Substitutions in a minibinder against a bacterial DUF3024 protein

A tryptophan, one residue from the end of the chain, marks the site examined on the target, a bacterial DUF3024 domain-containing protein. The binder was a helical miniprotein of 73 residues.

Target sequence, possibly one domain of the protein: MAFSEFEQKRYEKIVGSYIETRRPEPRIRDKLDISYRISGQSIEVFEVRPNWRDSSIIHEHPIAKATYVRTKNNWKIYWMRADLKWHGYEPDSTVKTLEQFIGVIDTDEFGCFWG

Starting binder: MSKEEVRKLFEERIKEFPEDLRELVKKAFQRILRNASSFEEQYFYLEIYTVEDVLELLREWPRKRFEEWEKRQ

The two are predicted to dock like this:
Amino acid sequence: MAFSEFEQKRYEKIVGSYIETRRPEPRIRDKLDISYRISGQSIEVFEVRPNWRDSSIIHEHPIAKATYVRTKNNWKIYWMRADLKWHGYEPDSTVKTLEQFIGVIDTDEFGCFWG
Amino acid sequence: MSKEEVRKLFEERIKEFPEDLRELVKKAFQRILRNASSFEEQYFYLEIYTVEDVLELLREWPRKRFEEWEKRQ
Repeated sequence: MAFSEFEQKRYEKIVGSYIETRRPEPRIRDKLDISYRISGQSIEVFEVRPNWRDSSIIHEHPIAKATYVRTKNNWKIYWMRADLKWHGYEPDSTVKTLEQFIGVIDTDEFGCFWG
Repeated sequence: MSKEEVRKLFEERIKEFPEDLRELVKKAFQRILRNASSFEEQYFYLEIYTVEDVLELLREWPRKRFEEWEKRQ
């Protein structure tokens, strides 16, 4: 079930503001950028890079995901591992708010998101 | 392109920075290389970032530790 229009606009403001603070300087963005996507009940954060042989091809590399669980009114946090699958983020597997998700990935206590 | 060639370039690139910044720079390069699918791709990524690019990336990650280093300079 997708987010309502109100929910989507609210979450875009929260995550979009954070992503803007983490984006590299404009002159670096053609080599490395970051972005996010809201899809279904999830918000994904990812890196953006051109294909190294063909810069017209753009790759998105997943970093973090938060999935809203309506029955529990909380967010489950995931990270992307080397097996290219989403895994629950065991240090903080759930948080109450999207702002708390932002805090978890920004702190990045174990280097799982930003390295 | 071989694993050894990439390792040598990685070590050379890290040495372009002050010694007390090198652990942060290593982390930044490890992040840059994380999703590369081949040694040739890794080598390319190690080549395309200028010293100034890396310093700006350190201001974005890990920014708190980099800011602490800047204050000591």

All structures and binding changes came from computational prediction, and none was measured. Each mutant was built on the best design so far, the current lead, and compared with it. The first lead was the starting design, which could not be placed reliably on the target.

1. The predicted result of Arg31Ala + Glu40Met + Asp53His was a setback. The substitutions removed charged side chains from the binder's second, third and fourth helices. Neither mutant nor lead docked convincingly, so no contact could account for the decline.

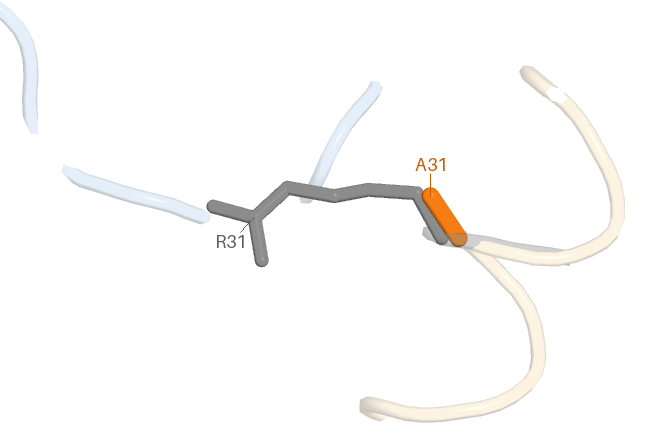
Binder Arg31Ala, with the old side chain gray and the new one orange; target residues, blue in these close-ups, lie too far away to be drawn. Throughout, dashed lines are the polar contacts of just the one model drawn; a bond that most other predictions lack is treated as absent in the text.

2. Arg31Tyr on the binder lowered predicted binding relative to the current lead. An aromatic ring replaced the flexible, positive side chain in the second helix. The placement remained uncertain, leaving the cause unknown.

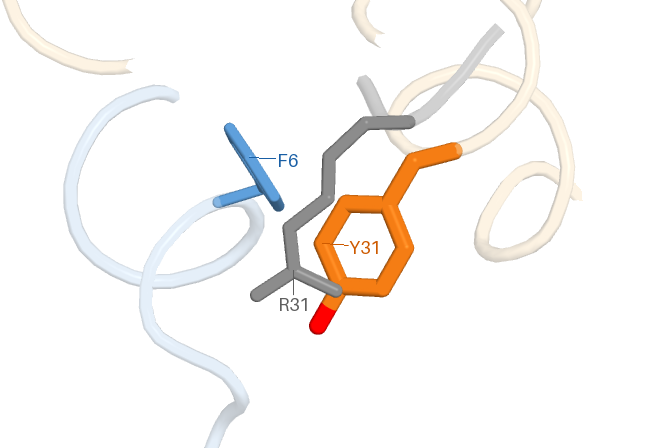
Binder Arg31Tyr with target Phe6.

3. In silico, the affinity of Arg31Pro + Asn35Leu declined. Proline may have disturbed the second helix, while leucine removed a polar group from the following loop, but there was no dependable pose to consult. Every replacement of binder Arg31 so far had accompanied a loss, which suggested some value in the arginine itself.

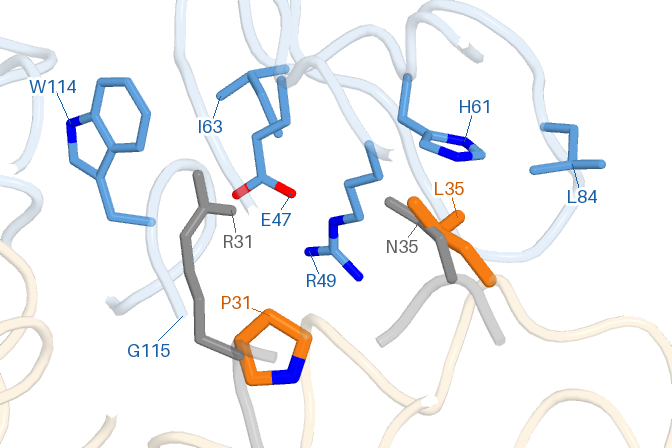
Binder Arg31Pro + Asn35Leu with target residues including Glu47, Arg49, His61 and Trp114.

4. Glu56Lys was a computed setback. Reversing this charge in the binder's fourth helix left the docking unresolved, and the starting design remained the lead.

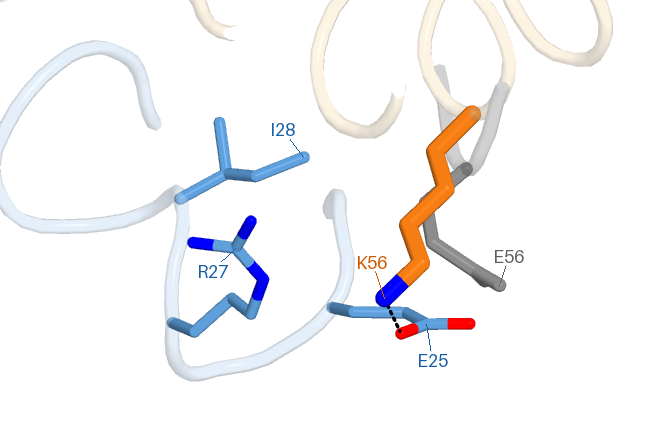
Binder Glu56Lys with target Glu25, Arg27 and Ile28.

5. Trp61Arg raised predicted binding greatly and became the current lead. With a positive side chain in place of a bulky aromatic in the fourth helix, the binder took up a defined position on the target. Arg61 itself made no consistent contact, so the contacts did not explain the gain. Removing the tryptophan may have mattered as much as adding the arginine.

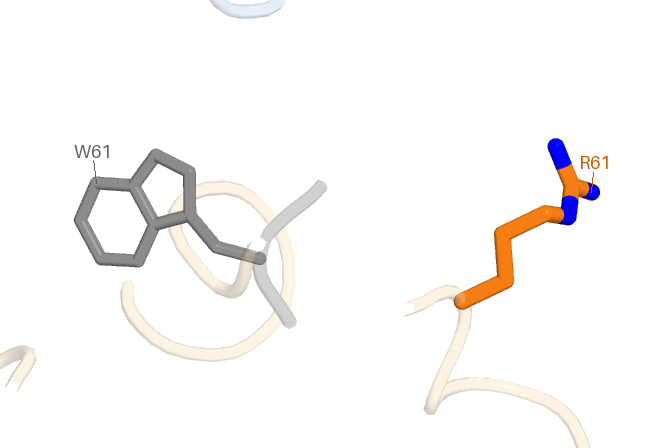
Binder Trp61Arg, with no target residue near enough to be drawn.

6. Modelled affinity fell steeply for Glu41Val + Glu56Pro + Leu57Gln. In the lead, binder Glu41 lay against target Trp52, and binder Leu57 against target Leu32. Binder Glu56 rested on target Pro24, Glu25 and Ile28 and hydrogen-bonded to the backbone of Glu25. The mutant had no reliable placement. A proline within the fourth helix and a polar replacement for leucine were plausible causes, but their effects could not be separated from that of the valine.

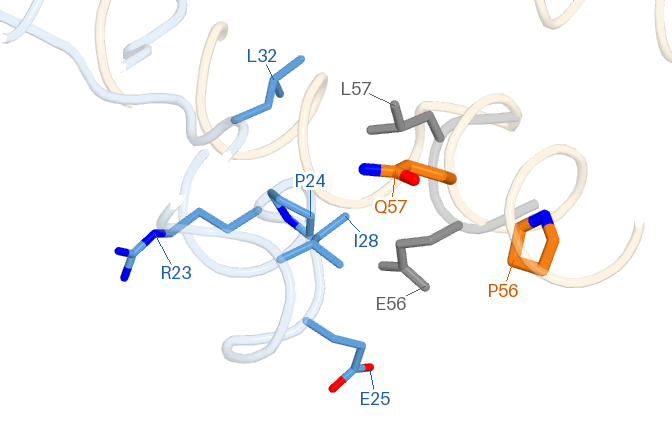
Binder Glu56Pro + Leu57Gln with target Arg23, Pro24, Glu25, Ile28 and Leu32.

7. For Glu56Leu, the prediction was a setback. Leucine packed against target Glu25, Arg27 and Ile28 and removed the close approach of like charges between binder Glu56 and target Glu25. It also gave up the hydrogen bond to that residue's backbone and the contact with target Pro24. In this lead, those losses apparently outweighed the relief from repulsion.

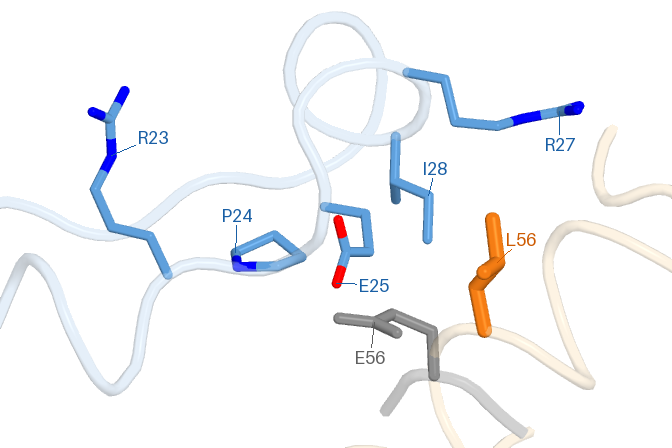
Binder Glu56Leu with target Arg23, Pro24, Glu25, Arg27 and Ile28.

8. Asn35His + Glu52Lys on the binder sent predicted binding sharply down. Loop residue Asn35 had packed against target His61, while Glu52, in the fourth helix, had only grazed target Arg27. The mutant no longer docked dependably. Lysine could have been repelled by that arginine, although the histidine may also have contributed.

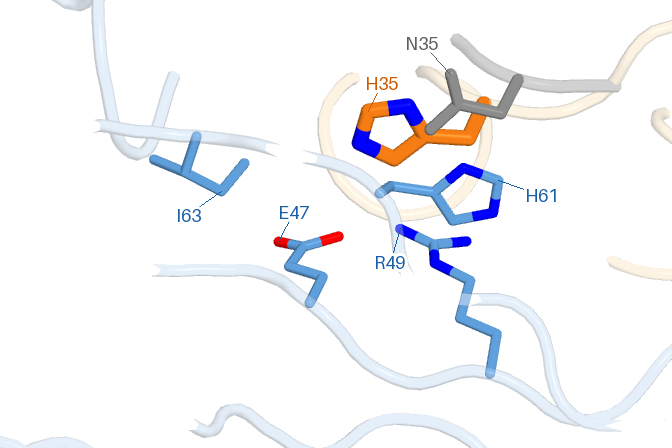
Binder Asn35His with target Glu47, Arg49, His61 and Ile63.

9. In silico, Lys27Glu had far lower affinity than the current lead. Binder Lys27, in the second helix, had made only a glancing contact with target Gly115, yet reversing its charge left the pose uncertain. Gly115 ends the modelled chain, so its terminal carboxylate might have repelled glutamate. The slight contact alone did not explain so large a loss.

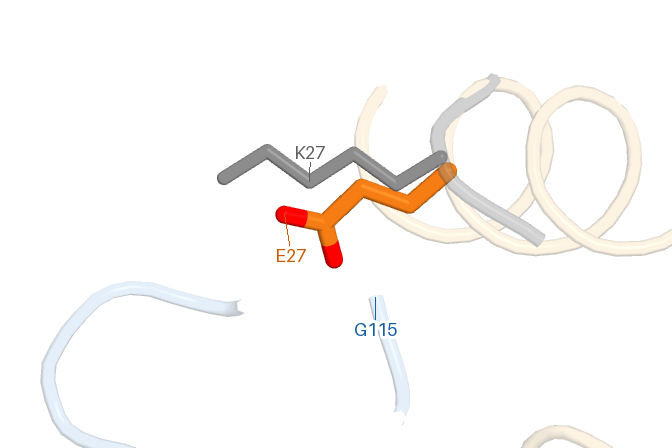
Binder Lys27Glu with target Gly115.

10. Phe44Leu + Glu56Asp was a large predicted setback, and the defined pose disappeared. The pair removed a third-helix aromatic ring that had lain against target Trp52 and shortened the binder side chain that reached the backbone of target Glu25. Aspartate kept the negative charge but may have lacked the reach for that hydrogen bond. Either substitution could have been responsible.

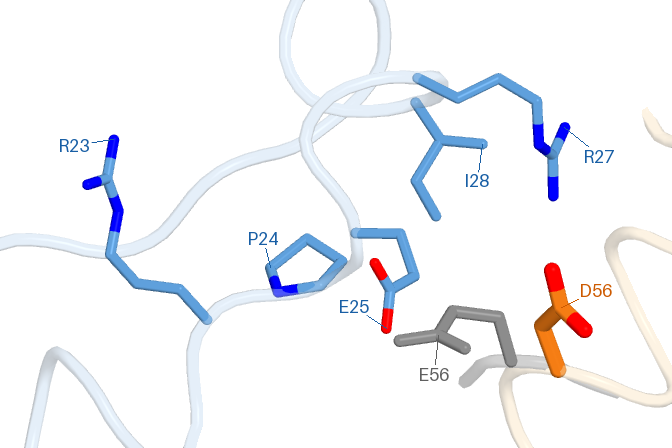
Binder Glu56Asp with target Arg23, Pro24, Glu25, Arg27 and Ile28.

11. With Asn35Val + Leu57Ile, computed binding dropped far below that of the lead. The original binder residues had packed against target His61 and Leu32, respectively, whereas the mutant could not be positioned with confidence. Both replacements branch close to the backbone, which may have restricted the loop or altered the packing of the fourth helix.

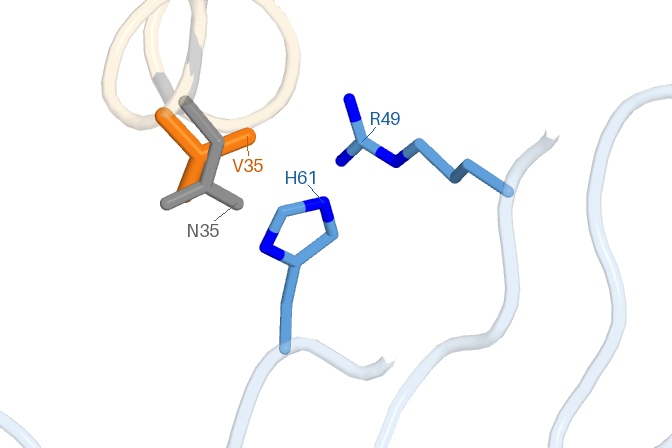
Binder Asn35Val with target Arg49 and His61.

12. The modelled affinity of Arg34Lys + Asn35Asp + Glu60Leu declined greatly. Binder Arg34 had brushed target Glu47, Ile63 and Phe113, binder Asn35 had met target His61, and binder Glu60 had no persistent partner. An acid at position 35 might have been unfavorable near target Glu47, but the mutant gave no trustworthy pose in which to check this.

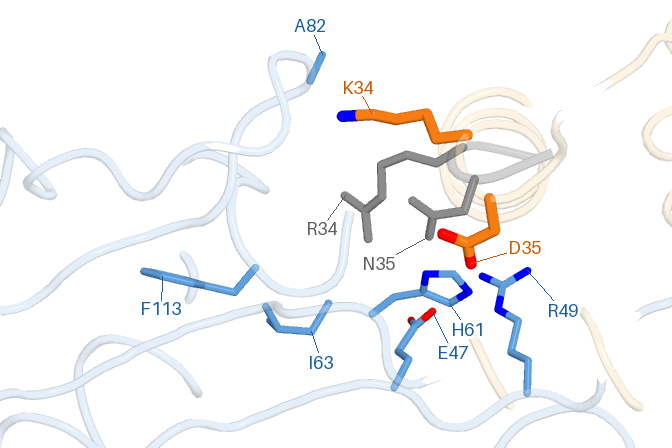
Binder Arg34Lys + Asn35Asp with target Glu47, Arg49, His61, Ile63, Ala82 and Phe113.

13. Asn35Tyr + Glu60Phe + Arg63Asp was a large predicted improvement and became the current lead. Binder Tyr35 kept the contact with target His61, reached target Leu84 and hydrogen-bonded to the backbone of target Pro62. Where glutamate had found no steady partner, binder Phe60 packed against target Pro24, Leu32, Ile34 and Trp114, a nonpolar cluster suited to an aromatic ring, and its backbone hydrogen-bonded to target Arg22. Binder loop position 63 had no lasting contact before or after.

The pose also shifted. Binder Arg31 lost its salt bridge with target Glu47 and its backbone hydrogen bond to target Arg49, but bonded to the backbone of target Phe113. Binder Arg34 gained hydrogen bonds to the backbone of target Met80 and Arg81, and binder Arg59 moved away from the like charge of target Arg22. The new aromatic packing offered a likely explanation, though no substitution was isolated.

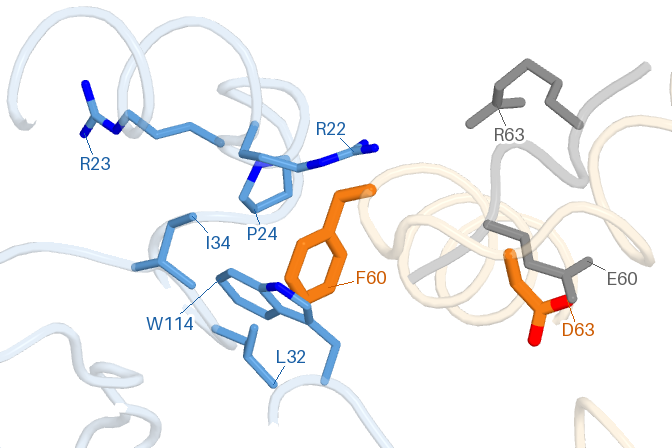
Binder Glu60Phe + Arg63Asp with target Arg22, Arg23, Pro24, Leu32, Ile34 and Trp114.

14. Glu56Leu on this lead reduced predicted binding greatly. Leucine again packed against target Glu25, Arg27 and Ile28 at the cost of the hydrogen bond to the Glu25 backbone. Binder Arg31 regained its links to target Glu47 and Arg49, but binder Arg34, Leu57 and Pro62 lost contacts with target Arg81, Leu32 and Asp106, respectively. The substitution thus appeared to unsettle the interface well beyond its own position.

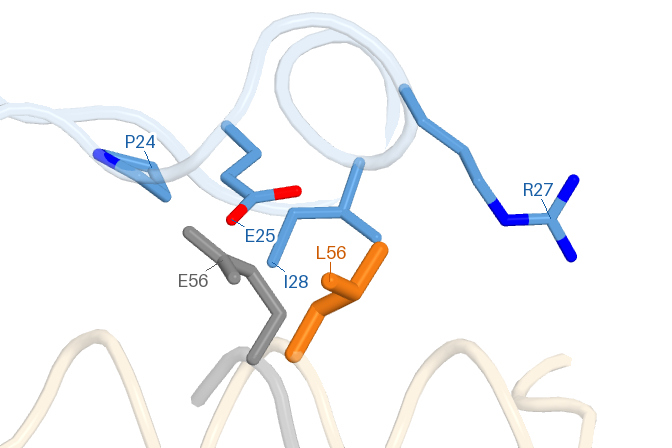
Binder Glu56Leu with target Pro24, Glu25, Arg27 and Ile28.

15. In silico, affinity fell far below the lead for Arg31Lys + Ser38Ile + Phe60Tyr, and the docking became unreliable. Binder Arg31 had packed on target Trp114 and bonded to the backbone of target Phe113, a role that lysine, with fewer hydrogen-bond donors, might fill poorly. Binder loop residue Ser38 had only skimmed target Trp52. Tyrosine added a hydroxyl to the ring in the nonpolar cluster. No single cause could be assigned.

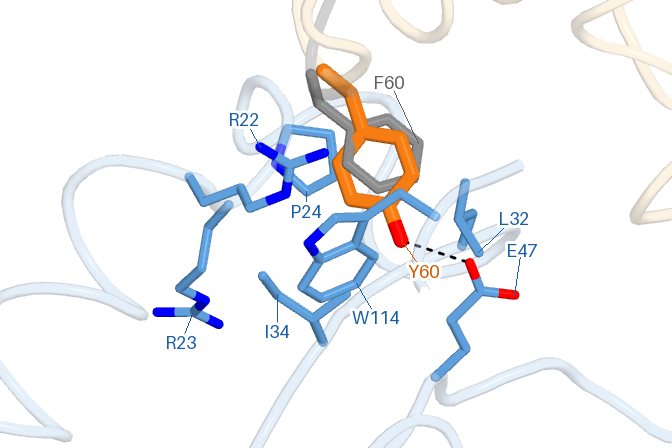
Binder Phe60Tyr with target residues including Pro24, Leu32, Ile34, Glu47 and Trp114.

16. Glu56Leu + Pro62Phe was a computed improvement, and both substitutions were carried forward. Binder Leu56 made the same contacts as in mutant 14. At position 62, proline had packed against target Arg22, Asp106 and Trp114, whereas phenylalanine lay against target Gly115. Binder Arg31 left target Trp114 but gained hydrogen bonds with target Arg49 and Cys112, and binder Arg34 exchanged its bond to target Arg81 for packing on Ala82.

Because Glu56Leu alone had harmed the same lead, the gain depended on Pro62Phe, either by itself or in combination with the leucine. Replacing proline may have let the end of the fourth helix settle differently.

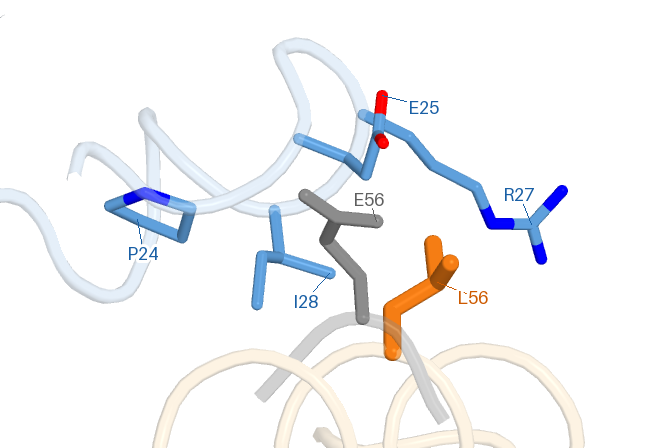
Binder Glu56Leu with target Pro24, Glu25, Arg27 and Ile28.

17. Tyr45Ile + Phe60Tyr left predicted binding about level, and the lead was retained. Isoleucine lost the third-helix contact that binder Tyr45 had made with target Trp52. Binder Tyr60 kept the contacts of phenylalanine and added a hydrogen bond to target Glu47, while binder Arg31 and Tyr35 lost bonds to target Arg49 and Pro62, respectively. Gains and losses may have cancelled. Tyrosine could evidently fit at position 60, which cast suspicion on the other substitutions in mutant 15, although the backgrounds differed.

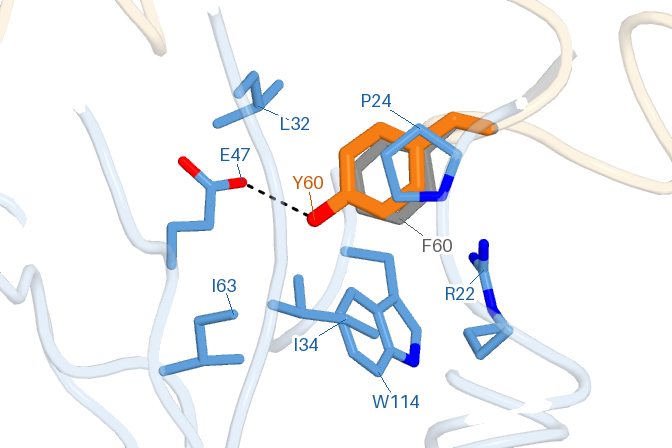
Binder Phe60Tyr with target residues including Pro24, Leu32, Ile34, Glu47 and Trp114.

The best design overall was mutant 16, which carried Asn35Tyr + Glu56Leu + Glu60Phe + Trp61Arg + Pro62Phe + Arg63Asp. Its interface was modelled with confidence, and its predicted binding far exceeded that of the start.

Final binder: MSKEEVRKLFEERIKEFPEDLRELVKKAFQRILRYASSFEEQYFYLEIYTVEDVLLLLRFRFDKRFEEWEKRQ

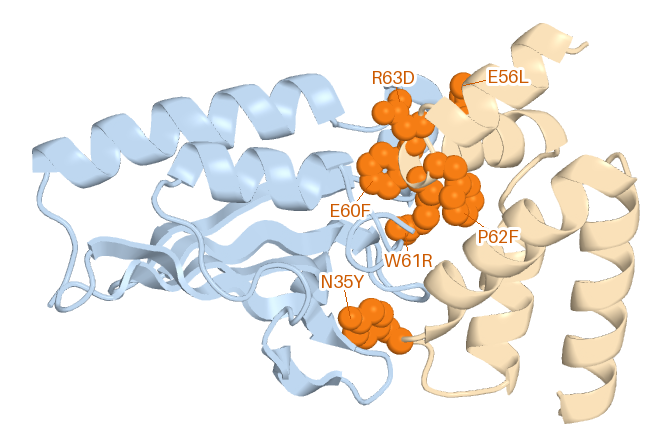
The final complex, with the target pale blue, the binder pale orange and the side chains that differ from the start shown as orange spheres.

The predictions favored an aromatic ring at binder position 60, against target Pro24, Leu32, Ile34 and Trp114, together with tyrosine at position 35, against target His61 and Leu84. They also favored arginine at binder positions 31 and 61. In the final model, Arg31 hydrogen-bonded to the backbone of target Gly111, Cys112 and Phe113. Arg61, initially without a partner, formed a salt bridge with target Glu47 and bonded to the backbone of target Trp114, despite the nearby positive charge of target Arg49.

Elsewhere, the target's basic helix was met by acids, with binder Glu52 and Asp53 pairing with target Arg27, and Asp53 also with target Lys31. Target Trp52 lay against binder Glu40, Glu41, Phe44 and Tyr45. Leucine at binder position 56 was favored only in company with phenylalanine at 62.

The predictions argued against tryptophan at binder position 61, glutamate at 27 and replacement of Arg31. Less certainly, because they were tested only in combination, they disfavored lysine at 52, proline at 56 and the loss of Phe44 or Leu57.